# Substitutions in a minibinder against a bacterial N-acetyltransferase

The starting design was an 82-residue helical minibinder, and its target was a bacterial N-acetyltransferase. All structures and outcomes here were computed, and none was confirmed by experiment.

Target sequence: MNINPDELTVTDNTAESRYQIQVGAYVAFAAYHLNSGGDTITFTHTEVPKELEGGGVGGKLARFALDDSRARGRTVIPECPFIAAYIRRHPEYQDLVYASHTPHIQS

Starting design: QLLTLRELEIVLRRYVREAREAARRGASVEFLERILFNLNRFAAEVLKDYDDSAESWNYIRRMQEAHYKVRRIIREARARAQ

Predicted starting complex, target first:
Amino acid sequence: MNINPDELTVTDNTAESRYQIQVGAYVAFAAYHLNSGGDTITFTHTEVPKELEGGGVGGKLARFALDDSRARGRTVIPECPFIAAYIRRHPEYQDLVYASHTPHIQS
Amino acid sequence: QLLTLRELEIVLRRYVREAREAARRGASVEFLERILFNLNRFAAEVLKDYDDSAESWNYIRRMQEAHYKVRRIIREARARAQ
Repeated sequence: MNINPDELTVTDNTAESRYQIQVGAYVAFAAYHLNSGGDTITFTHTEVPKELEGGGVGGKLARFALDDSRARGRTVIPECPFIAAYIRRHPEYQDLVYASHTPHIQS
Repeated sequence: QLLTLRELEIVLRRYVREAREAARRGASVEFLERILFNLNRFAAEVLKDYDDSAESWNYIRRMQEAHYKVRRIIREARARAQ
């Protein structure tokens, strides 16, 4: 499939709790979970259909989701490996990441 | 050069096994969440140079499957602890 990412629209599907791009019959998405206050967003799962791979769709999803999270003042927990990797490559988003809460195991 | 998919699957199975065994031994939810955190860090290191290619998505799908399994174990442990 030949995809121009500049022509893709990302929407926030709040009913399904996912940012998504629809291309014909195919939907790519970044699923999330909000805490009860709405100030922390956890990205749990990202799916890009095989038909949409290689066209920059995943990166467009990640950028939009992170930009929107910043605009809403949300802290990000990147449990999704794709979003986590995106943030590592784009360190301007690292300030959104929930302060690394590596549990200190105190006995 | 990154890990092969087979090498990745071996490491991911080890994380899932560790979580399952810890849950069977009655490990706390907090302990299990540390395993998930370490799995996330491993995934981030493997993918730090990856892009949107079809090859990258094969790795991402494997990682998400492992994450899902560990999260399911944690959900079950939370239900027991309520």

The binder met the target mainly through helix 3 and the preceding loop. Binder W57 lay against target T46, V48, E53 and F82, while I60 also touched F82, and M63, Q64 and H67 gathered around target P81. Binder R61 and R71 formed salt bridges with target E53 and E79, respectively. In the loop, binder L47 rested on target P81 and A85, Y50 made a backbone hydrogen bond to R89, and D52 sat against the glycine-rich stretch from G54 to G59. From helix 2, binder R34 reached target I105.

## Trial 1: F37->M

With F37->M in binder helix 2, predicted binding was improved. Neither the phenylalanine nor the more flexible methionine held a lasting contact with the target. Elsewhere, binder Y50 gained contact with target A85, and binder R61 came close to the similarly charged target K50. These indirect changes did not clearly explain the gain. The substitution was kept, making this variant the current lead.

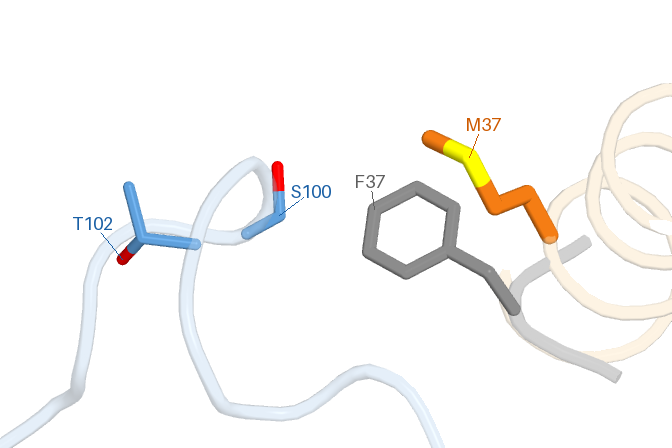
F37->M near target S100 and T102, with the old side chain in gray, the new one in orange and target residues in blue. Each close-up shows one of several predicted models, with close polar atoms joined by dashes; the text goes by what most predictions agree on, which may be fewer bonds.

## Trial 2: Y50->L

Y50->L, in the binder loop, made the modelled interface deteriorate sharply. The tyrosine had lain against target F82, A85 and R89. Leucine retained only the backbone hydrogen bond to R89, although binder D52 gained contact with target G58. The shorter, branched side chain probably could not cover the surface that the broad ring had spanned. Y50 stayed.

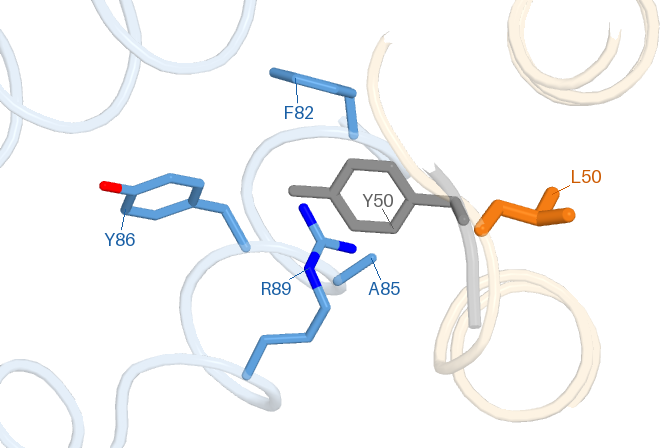
Y50->L with target F82, A85, Y86 and R89.

## Trial 3: M63->Y

The variant carrying M63->Y in helix 3 was predicted to bind far more weakly. Methionine had rested against target P81, but with tyrosine the binder could not be placed reliably. A rigid ring may have been too bulky for a space that a flexible chain could fit. The current lead kept M63.

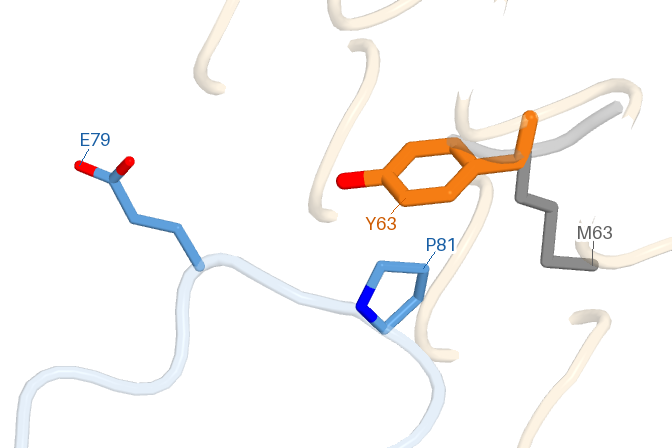
M63->Y beside target E79 and P81.

## Trial 4: A54->R

Predicted binding was reduced by A54->R, early in helix 3. Alanine had simply touched target E53, whereas arginine formed a salt bridge with it. Binder Q64 gained contact with target T46, but binder R61 lost its hydrogen bond to the target V48 backbone. Because R61 already paired with E53, the added arginine may have disturbed an existing arrangement more than it contributed. It was not retained.

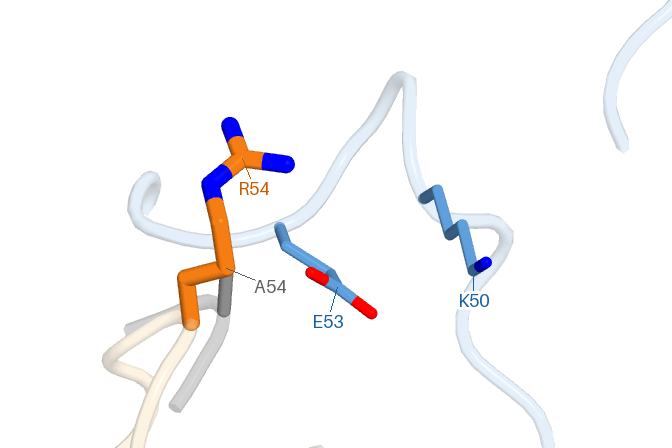
A54->R with target K50 and E53.

## Trial 5: Y50->H

Y50->H reduced predicted binding. Histidine only grazed target R89, losing the tyrosine's contacts with F82 and A85 and the backbone hydrogen bond. A new salt bridge between binder E45 and target R88 did not compensate. The setback was smaller than with leucine, but both results suggested that this loop position benefited from tyrosine's size and reach. Y50 remained.

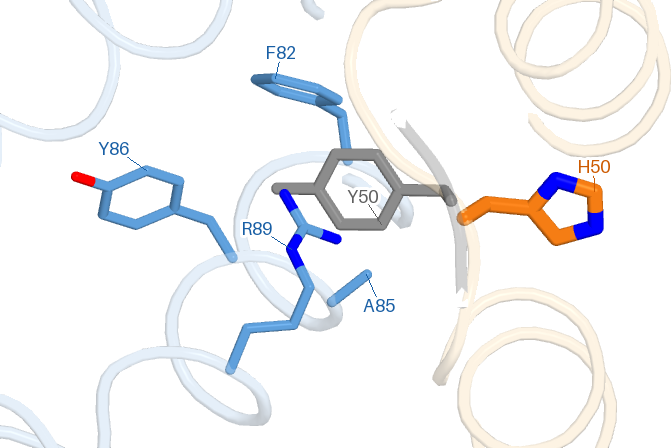
Y50->H with target F82, A85, Y86 and R89.

## Trial 6: A27->E and A44->D

The modelled interface deteriorated when A27->E and A44->D were made together. Binder position 27, in a loop, had no persistent target contact with either residue. In helix 2, A44 had touched target R88, and aspartate kept that contact while adding a salt bridge. The contacts therefore did not account for the decline, which could not be assigned to either substitution. Both were dropped.

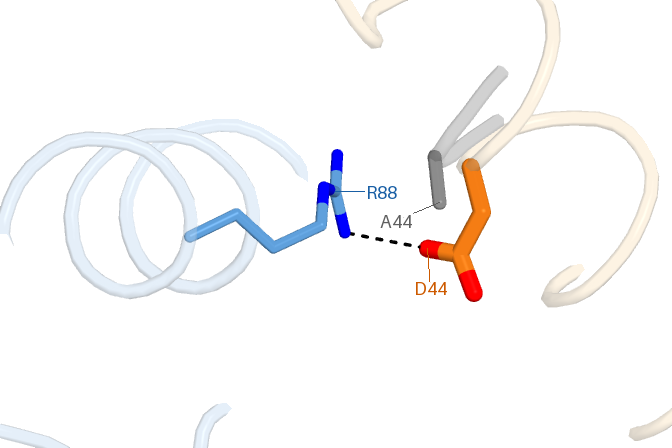
A44->D next to target R88.

## Trial 7: A43->Q and R71->T

Combining A43->Q in helix 2 with R71->T in helix 3 gave a design predicted to bind more weakly. Binder position 43 traded a faint contact with target R88 for an equally faint one with P81. R71 had lain along target E79, forming a salt bridge and a hydrogen bond to its backbone, while the short, neutral threonine held no contact. Binder H67 also came away from target P81. Losing the E79 pairing was a plausible cause, though it was not isolated. The current lead stood.

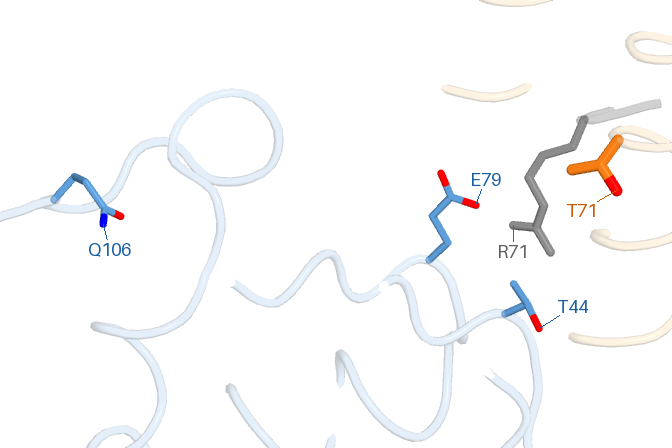
R71->T with target T44, E79 and Q106.

## Trial 8: Q64->F and R71->N

Predicted binding was greatly reduced with Q64->F and R71->N, both in helix 3. Binder Q64 had fitted against target H45 and P81 and hydrogen-bonded to the T46 backbone, while R71 had paired with target E79. The variant had no dependable docked position. Phenylalanine lacks glutamine's hydrogen-bonding amide, and asparagine lacks arginine's charge and length, so either could have contributed. Neither was kept.

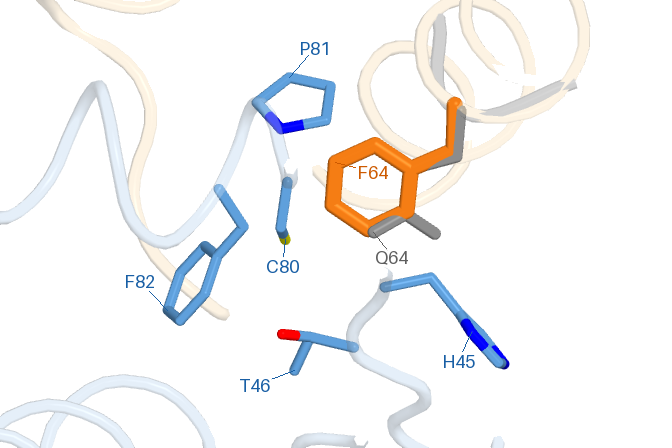
Q64->F, with the variant laid onto the earlier design's pose, among target H45, T46, C80, P81 and F82.

## Trial 9: R61->L

After R61->L in helix 3, the modelled interface deteriorated severely. Arginine had bridged to target E53 and hydrogen-bonded to the V48 backbone, despite lying near the positive K50. Leucine could supply neither interaction, which may explain why the model found no convincing placement for the binder. R61 was retained.

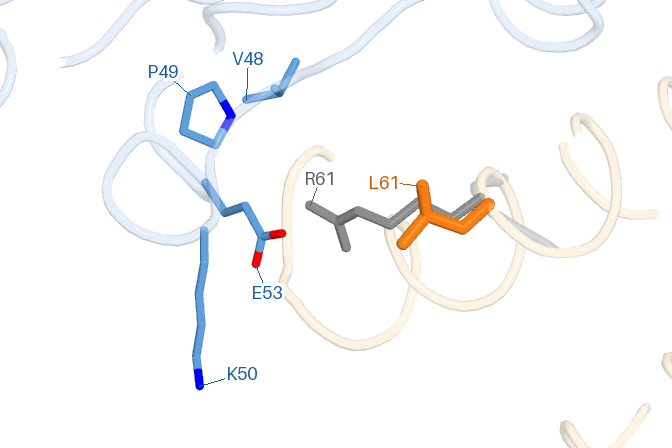
R61->L with target V48, P49, K50 and E53.

## Trial 10: R61->E

The charge reversal R61->E was predicted to weaken binding. Glutamate might have complemented target K50, but it formed no stable target contact, and binder Y50 lost touch with target A85. Although the decline was milder than with leucine, both replacements pointed to a need for a long, positive hydrogen-bond donor serving target E53 and V48. The current lead was unchanged.

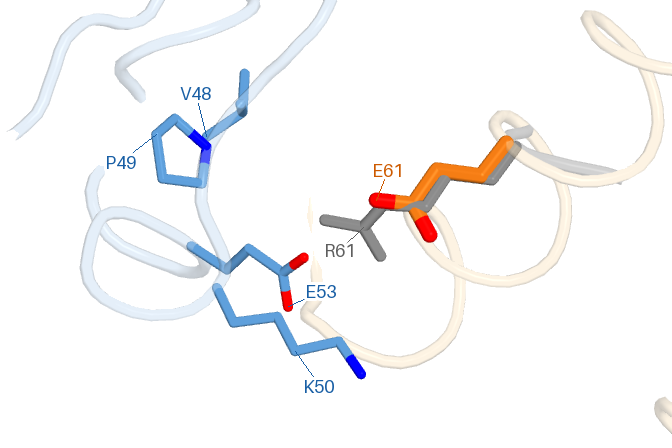
R61->E with target V48, P49, K50 and E53.

## Trial 11: Q64->N and H67->L

Q64->N together with H67->L produced a large reduction in predicted binding. In helix 3, the shorter asparagine preserved the hydrogen bond to the target T46 backbone but no longer lay against H45 or P81. Leucine touched target P81, as histidine had. New contacts appeared elsewhere, including binder W57 with target E47, but binder L47 and Y50 both left target A85. The hydrogen bond alone was apparently not enough, although the substitutions' effects could not be separated. Both were discarded.

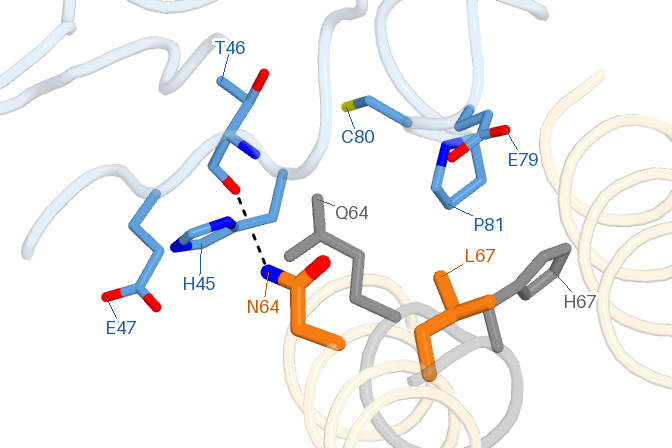
Q64->N and H67->L with target H45, T46, E47, E79, C80 and P81.

## Trial 12: R71->M and I74->H

With R71->M and I74->H in helix 3, the binder was predicted to bind more weakly. Methionine touched target T44 instead of pairing with E79, and position 74 had no regular target contact before or after. Binder R75 took over the salt bridge to E79, and H67 hydrogen-bonded to its backbone. However, binder W57 lost target T46, R61 lost its bond to V48, and Q64 lost H45. Helix 3 may have shifted to satisfy E79 at the expense of those contacts. The pair was not carried forward.

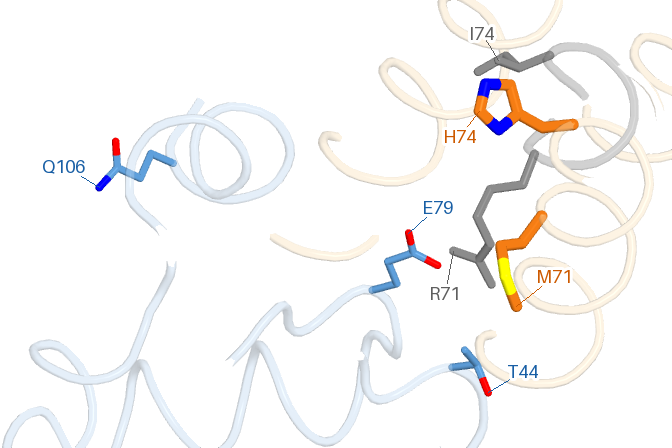
R71->M and I74->H with target T44, E79 and Q106.

## Trial 13: D52->S

The loop substitution D52->S reduced predicted binding. Aspartate had rested on target G56, with a backbone-to-backbone hydrogen bond to G54, whereas serine merely brushed both. The binder shifted, gaining a salt bridge from its R61 to target E47 and a backbone hydrogen bond from its L47 to target R89, while Y50 left target A85. Glycine-rich loops expose backbone NH groups that suit a carboxylate, so aspartate probably helped hold the pose. D52 stayed.

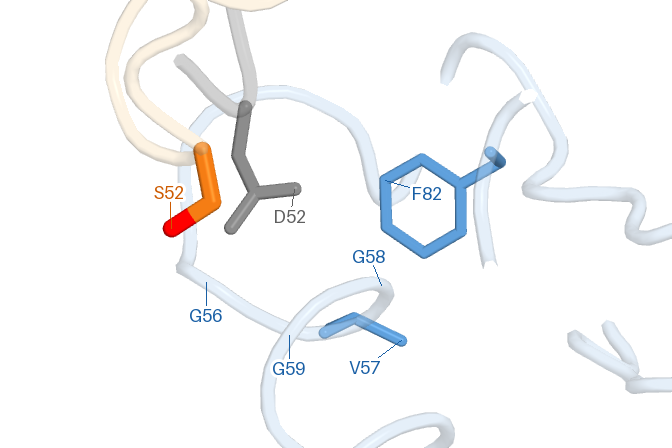
D52->S beside target G56, V57, G58, G59 and F82.

## Trial 14: N40->F and L47->H

The modelled interface improved greatly with N40->F and L47->H. In helix 2, N40 had made no lasting contact, but phenylalanine settled against target E79 and P103. In the loop, histidine gave up leucine's contacts with target P81 and A85 and made a backbone hydrogen bond to R88. Binder E33 and L36 now also met target P103, and M37 reached H101, while binder Y50 no longer rested on target F82 or R89.

Aromatic rings sit well against proline, and the gain plausibly came from helix 2 engaging this target loop, but neither substitution was tested alone. Both joined M37 in the current lead.

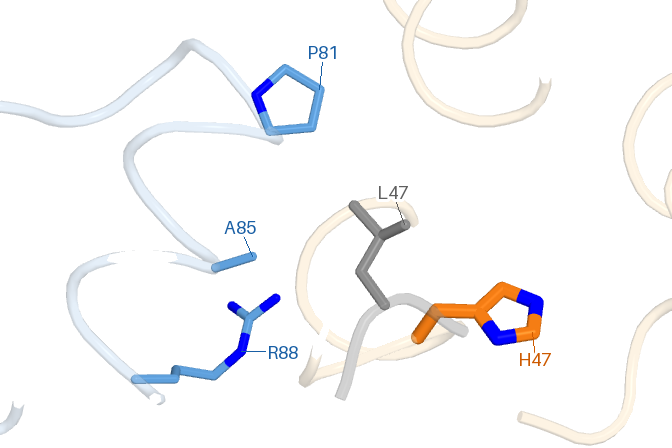
L47->H with target P81, A85 and R88.

## Trial 15: D49->W

D49->W, in the binder loop, sharply reduced predicted binding. Aspartate had only skimmed target R88 and R89, and tryptophan made no sustained contact. Binder H47 gained target A85 and A54 gained E53, but binder E33 and L36 lost target P103, and Y50 lost A85. Replacing a small acid near these arginines with a bulky ring may have removed a useful attraction or unsettled the loop. D49 was kept.

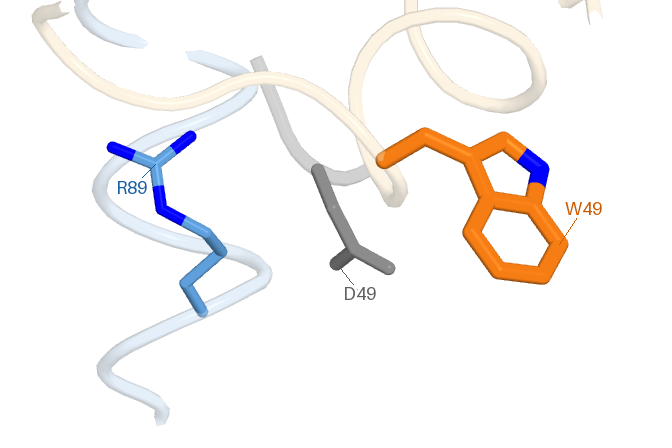
D49->W near target R89.

## Trial 16: A44->T

The design with A44->T in helix 2 was predicted to bind much more weakly. Alanine had made a backbone hydrogen bond to target R88. Threonine lost it and touched target A84 instead, while binder R75 lost contact with target I105. A larger, beta-branched residue may have hindered the helix's close approach. A44 was retained.

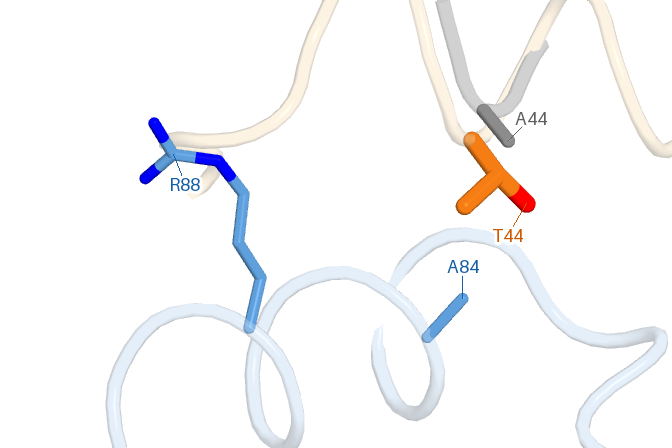
A44->T with target A84 and R88.

## The final design and what the target favored

The best design came from trial 14 and carried F37->M, N40->F and L47->H. Its predicted binding was greatly improved over the start, and its interface was modelled with confidence.

Final design: QLLTLRELEIVLRRYVREAREAARRGASVEFLERILMNLFRFAAEVHKDYDDSAESWNYIRRMQEAHYKVRRIIREARARAQ

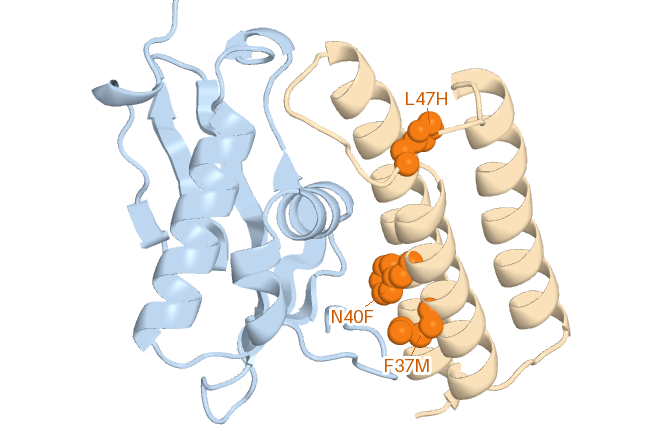
The whole final complex, with the target in pale blue, the binder in pale orange and side chains that differ from the start as orange spheres.

The predictions favored a helix 3 that fitted closely around target P81 and F82. Binder W57 and I60 supplied hydrophobic cover for F82, though neither was varied. Flexible M63 was preferred to tyrosine, and Q64 combined reach with a hydrogen bond to the target T46 backbone. Long, positive side chains were favored at binder 61, facing target E53 and V48, and probably at 71, facing E79, although R71 and Q64 were only changed in pairs.

In the binder loop, the models preferred tyrosine at 50 near target A85, aspartate at 52 against the glycines, and aspartate over tryptophan at 49. Small A44 suited the approach to target R88, which also received backbone hydrogen bonds from binder H47 and K48. The favored helix 2 set hydrophobic L36, M37 and F40 against target P103, with F40 and H47 supported only in combination. Binder R71, I74, R75 and R78 flanked target I105.

The predictions argued against adding bulk at binder 44, 49 or 63, shortening the side chains at 50 or 52, and removing the arginine at 61. New salt bridges did not ensure a gain: the largest predicted improvement came with wider contact along the target's H101 to P103 loop while the helix 3 core was preserved.